Interviewer: The target is a BrnT family toxin, and the binder is a nanobody, numbered sequentially rather than by an antibody scheme.

Target: MAKARFEWDSEKDQDNQKKHGVSFASAQFSFTDPNRVIAEDLSHSGTEKRYYCFGRVRDGILTVRFTYRGQVIRIFGAGYWRKGRQIYEQENKIHKRASRKIKDRY

Starting nanobody: QVQLVESGGGLVQAGGSLRLSCAASGFTSSIFSMAWFRRAPGKEREFVAAIELSSDSTFYTDSVKGRFTISRDHAKNTVSLQMNSLRPEDTAVYYCATSSPRSLKRYWGQGTRVTVSA

Structure prediction before any mutation:
Amino acid sequence: MAKARFEWDSEKDQDNQKKHGVSFASAQFSFTDPNRVIAEDLSHSGTEKRYYCFGRVRDGILTVRFTYRGQVIRIFGAGYWRKGRQIYEQENKIHKRASRKIKDRY
Amino acid sequence: QVQLVESGGGLVQAGGSLRLSCAASGFTSSIFSMAWFRRAPGKEREFVAAIELSSDSTFYTDSVKGRFTISRDHAKNTVSLQMNSLRPEDTAVYYCATSSPRSLKRYWGQGTRVTVSA
Repeated sequence: MAKARFEWDSEKDQDNQKKHGVSFASAQFSFTDPNRVIAEDLSHSGTEKRYYCFGRVRDGILTVRFTYRGQVIRIFGAGYWRKGRQIYEQENKIHKRASRKIKDRY
Repeated sequence: QVQLVESGGGLVQAGGSLRLSCAASGFTSSIFSMAWFRRAPGKEREFVAAIELSSDSTFYTDSVKGRFTISRDHAKNTVSLQMNSLRPEDTAVYYCATSSPRSLKRYWGQGTRVTVSA
């Protein structure tokens, strides 16, 4: 697949821009970072699994909250959070070679 | 091989305590979080507690808040669940789980049985 499909609620996008200064249109680019880190949020994964994507967007590491709806990535939150940056940096330090091979396939 | 091994289950009277442990080995990537789930007879597995390993933030389902405590041993790569004030409805097989950052796959242990008698 050359590019994933994205969707979001426009009111949540507007709220996110007001609260965190990040649009979901911008947040989708975290998924193009070949060093991106995706992890399931086990504490909030009820009937629908929820995930974080930690990826570089502009000058920082963006934390993007999303779920899968079929083939589509549905974004419902995004921000430049210190904990997300720490996870991104720690994971990339540990898995530099293996992570690059896997990420290059997306 | 990735492996999760639970221990500490058993038979206990209502009001009693047990401490479950989960040891993780064989992981080549960071363990993002570790969680406990349980499956009572005839029911689906349900979330019990989780700990996010970079911050030690903890999360609990409402029915166990104030009675169960999740914690980790930073030196041994283990996670524990201290279960106090146990009740018959806590009877279940308890499973340790993790998520892998790269595969989106949950890893499960084999489970440890907890039986709470009236």

What is the site like?

Designer: It spans target strand residues V37 to E40, the following loop with L42, neighbouring strands, and a helical stretch bearing K83, I87 and E91. Every structure and outcome here is a prediction, with no affinity measurement behind it.

Interviewer: Does the first replacement, P101→F in the binder's CDR3, impair binding?

Designer: No, predicted binding improves greatly, making this the incumbent, the best design so far. Proline touches target V37 and E91; phenylalanine also reaches A39 and I87, probably filling that hydrophobic patch better.

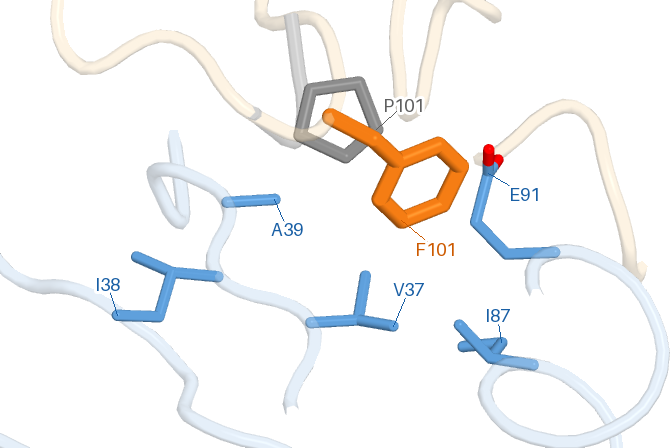
P101→F, with the old side chain gray, the new one orange, and target V37, A39, I87 and E91 blue. Only one of the repeated predictions is pictured each time, with dashes for its possible hydrogen bonds; the description keeps to bonds found in a majority of the models.

Interviewer: Describe how the S100→L variant binds compared with the incumbent.

Designer: More tightly, by prediction, so it is kept. Both side chains only graze target I38 and A39, so contacts don't explain the gain. Leucine may help shape CDR3.

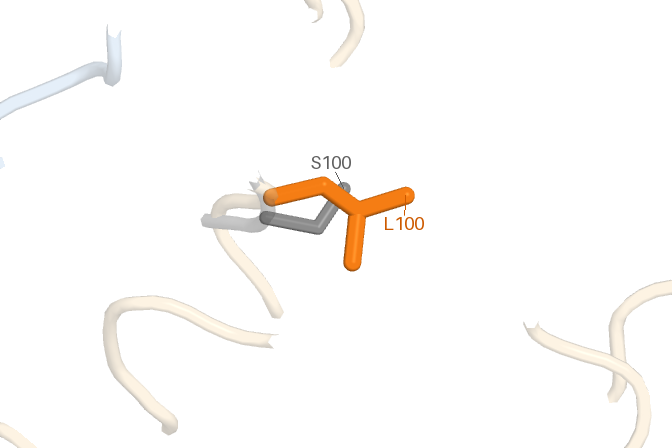
S100→L, with no target residue close enough to draw.

Interviewer: Which way does S30→W/S57→A shift affinity?

Designer: Downward, as modelled, so the incumbent stays. In CDR1, tryptophan trades serine's hydrogen bond to target E91 for packing against I94. In CDR2, alanine loses a faint contact with target K83. Either could be responsible.

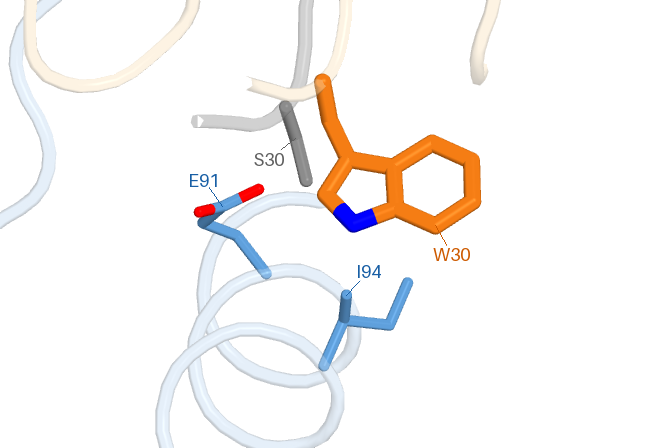
S30→W beside target E91 and I94.

Interviewer: True or false: with L100→G, the binder no longer matches the incumbent.

Designer: True, computed binding is far weaker, and leucine stays. Glycine skims target I38 and A39 just as leucine does, so its flexibility, loosening CDR3, is a likelier cause.

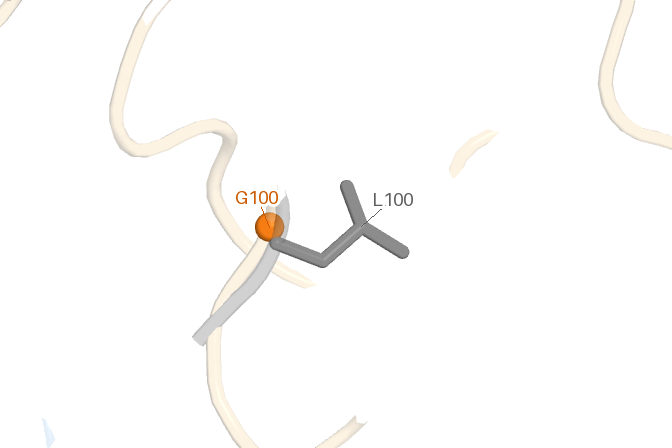
L100→G, with no target residue within drawing range.

Interviewer: Is F32→N/L104→G a gain or a loss?

Designer: A large predicted loss, so it is dropped. In CDR1, phenylalanine lies against target A39, E40 and Y52; asparagine keeps A39 and hydrogen-bonds to E40's backbone. In CDR3, glycine gains a backbone hydrogen bond with target I38 but gives up leucine's packing against Y51 and Y68. Shedding so much nonpolar contact may be costly.

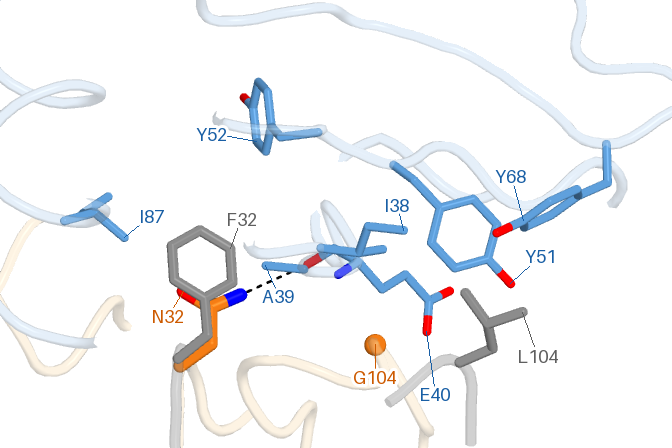
F32→N/L104→G among target I38, A39, E40, Y51, Y52 and Y68.

Interviewer: Does S30→E/R102→K impair binding?

Designer: Yes, severely in the prediction, and neither is kept. Glutamate replaces a hydrogen bond to target E91 with a like charge beside it. In CDR3, lysine keeps the backbone pairing with target I38 but loses arginine's contact with V37 and hydrogen bonds to N92 and R36's backbone. Both changes plausibly hurt.

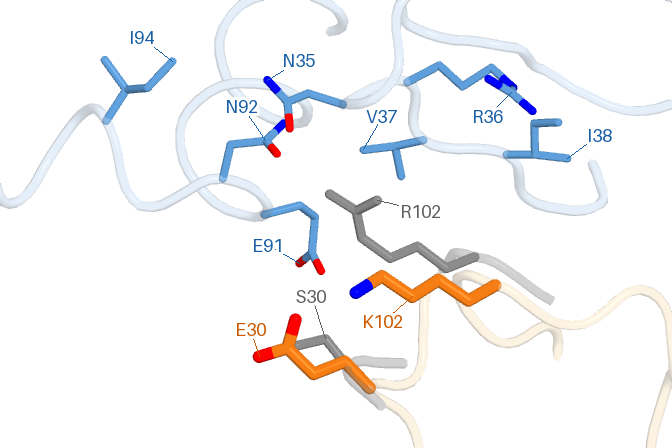
S30→E/R102→K near target R36, V37, I38, E91 and N92.

Interviewer: How does T98→Y/F101→W compare with the incumbent?

Designer: It is expected to bind far more weakly and is discarded. Binder T98 only brushes target L42, while binder F101 fills the hydrophobic patch. Larger rings might crowd the site, but the variant cannot be placed reliably enough to tell.

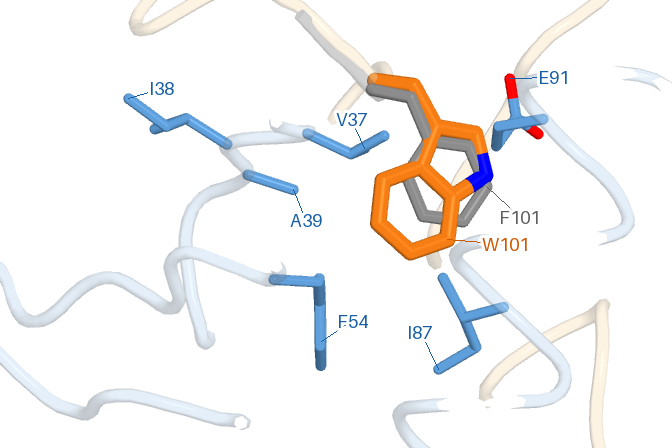
F101→W with target V37, A39, F54, I87 and E91.

Interviewer: Predict the direction in which S54→I/F101→L shifts affinity.

Designer: Neither; expected affinity is about unchanged, so the incumbent stands. In CDR2, isoleucine turns glancing contacts into packing against target Q86, I87 and Q90, with a backbone hydrogen bond to Q86. Leucine keeps target V37 and E91 but loses A39 and I87. The effects could cancel or both be small.

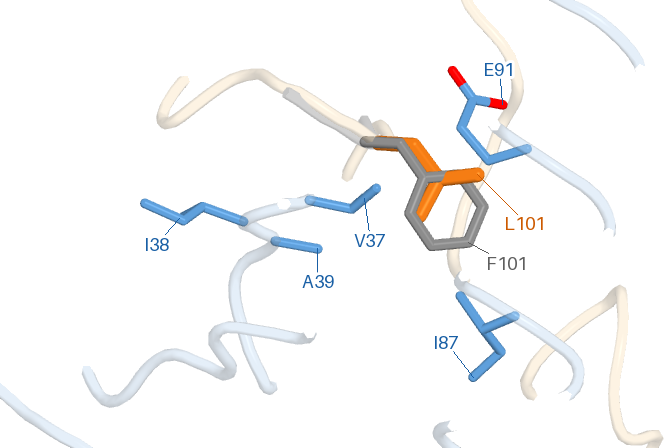
F101→L facing target V37, A39, I87 and E91.

Interviewer: True or false: F32→K binds less well than the incumbent.

Designer: True, far less well by prediction, and it is rejected. No dependable bound structure emerges. Lysine's charge may be hard to bury where phenylalanine meets target A39, E40 and Y52.

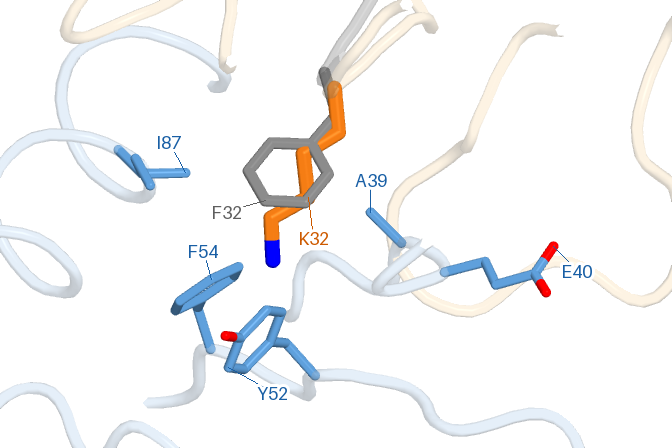
F32→K laid onto the earlier design's pose, near target A39, E40 and Y52.

Interviewer: Would you call F32→D/R106→Y a gain or a loss?

Designer: A heavy computed loss, so the incumbent holds. The new contacts are uncertain, but aspartate could repel target E40, and tyrosine cannot reproduce the salt bridge that CDR3's R106 makes with it.

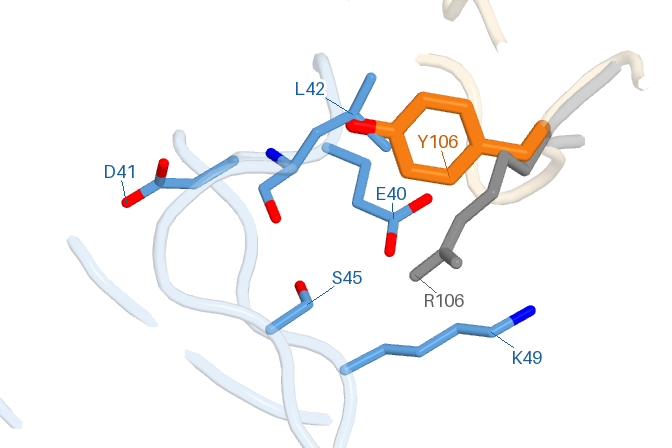
R106→Y laid onto the earlier design's pose, near target E40, L42 and K49.

Interviewer: Does T98→N/R106→H impair binding?

Designer: Yes, predicted binding falls sharply, and the pair is set aside. Without a trustworthy placement, I can only suspect that losing arginine's salt bridge to target E40 matters more than altering threonine's faint contact with L42. Histidine is shorter and mostly uncharged.

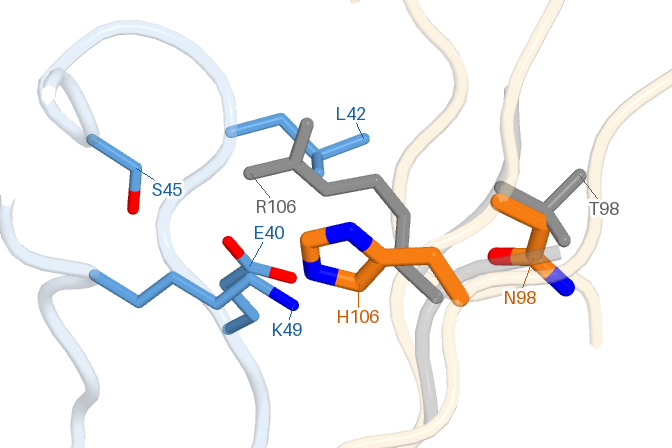
T98→N/R106→H laid onto the earlier design's pose, beside target E40, L42 and K49.

Interviewer: Describe how F101→L alone compares with the incumbent.

Designer: It is modelled to bind about as well, so phenylalanine stays. Leucine retains target V37, I87 and E91 and loses A39, while binder F32 picks up target I87. An aromatic ring seems dispensable here.

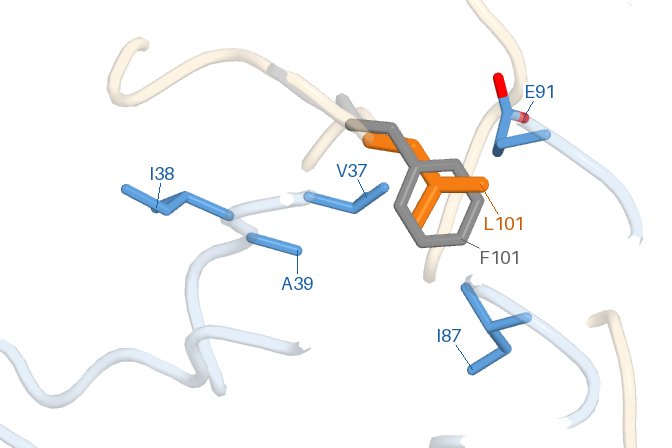
F101→L against target V37, A39, I87 and E91.

Interviewer: Which way does F32→N/S57→D move affinity?

Designer: Upward, by prediction, and this step gives a new incumbent. Aspartate forms a salt bridge with target K83, which serine hardly reaches. Asparagine again trades packing against target E40 and Y52 for a hydrogen bond to E40's backbone. Neither earns sole credit, though this suggests L104→G was the liability in asparagine's earlier pairing.

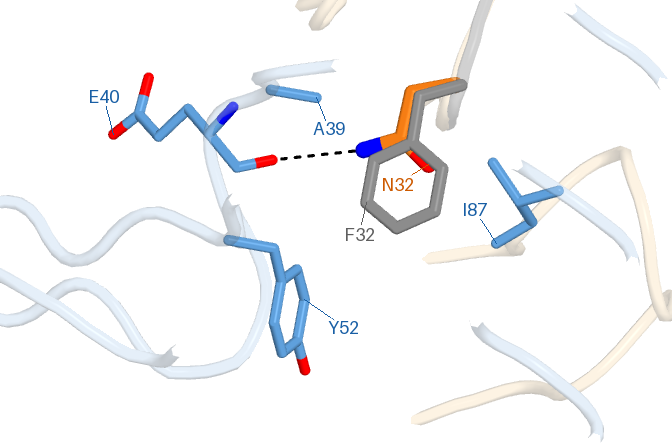
F32→N beside target A39, E40, Y52 and I87.

Interviewer: True or false: with F101→I, binding falls short of the incumbent's.

Designer: True, far short as computed, so phenylalanine remains. Isoleucine holds target V37 and E91 but misses A39 and I87. The paired leucine variant loses those too without penalty, so contacts alone don't explain it. Branching next to the backbone may suit this loop poorly.

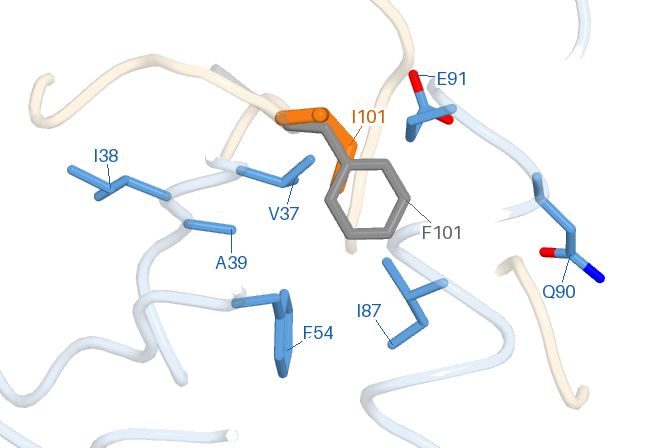
F101→I with target V37, A39, I87 and E91.

Interviewer: Is F101→Y/S103→Y a gain or a loss, in your view?

Designer: A large modelled loss, and neither carries forward. Binder Y101 keeps phenylalanine's partners, while Y103 loses serine's light touch on target I38 to E40. Binder R106 also stops packing against target E40. A buried hydroxyl or a distorted CDR3 could be responsible.

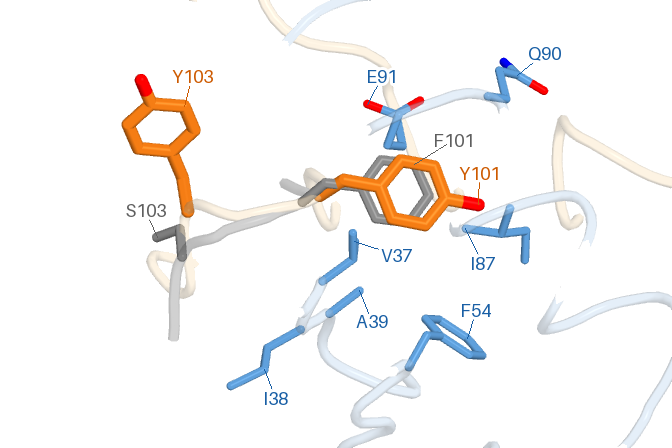
F101→Y/S103→Y near target V37, I38, A39, I87 and E91.

Interviewer: Does R106→V impair binding?

Designer: Yes, predicted binding is much weaker, so arginine stays. Valine still rests against target E40 and L42 but cannot form the salt bridge with E40, suggesting that the charge pairing matters.

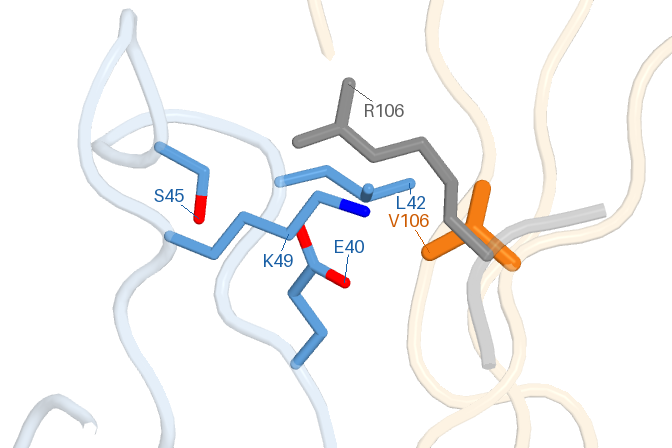
R106→V beside target E40, L42 and K49.

Interviewer: Which design is best overall?

Designer: The one carrying F32→N/S57→D/S100→L/P101→F, predicted to bind far better than the start, with a confidently modelled interface.

Final nanobody: QVQLVESGGGLVQAGGSLRLSCAASGFTSSINSMAWFRRAPGKEREFVAAIELSSDDTFYTDSVKGRFTISRDHAKNTVSLQMNSLRPEDTAVYYCATSLFRSLKRYWGQGTRVTVSA

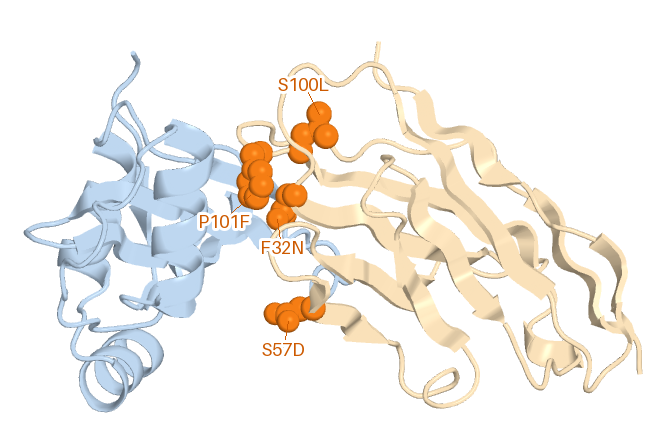
The final complex, with the target pale blue, the binder pale orange and side chains that differ from the start as orange spheres.

Interviewer: What does this target want from a binder?

Designer: The predictions favor an interface built around CDR3. They prefer phenylalanine or leucine at binder position 101 against the target's V37 and I87 patch, arginine at 106 for target E40, and leucine at 100, perhaps for loop shape.

Less certainly, because the evidence comes from paired replacements, they favor binder N32 with D57, bonding to the target's E40 backbone and K83. They also support keeping binder S30 and R102 for hydrogen bonds, and L104 against target Y51 and Y68.

On the binder, they disfavor glycine at 100, isoleucine at 101, lysine at 32 and loss of the positive charge at 106. Extra aromatic bulk at 98, 101 or 103 is suspect too, though seen only in pairs.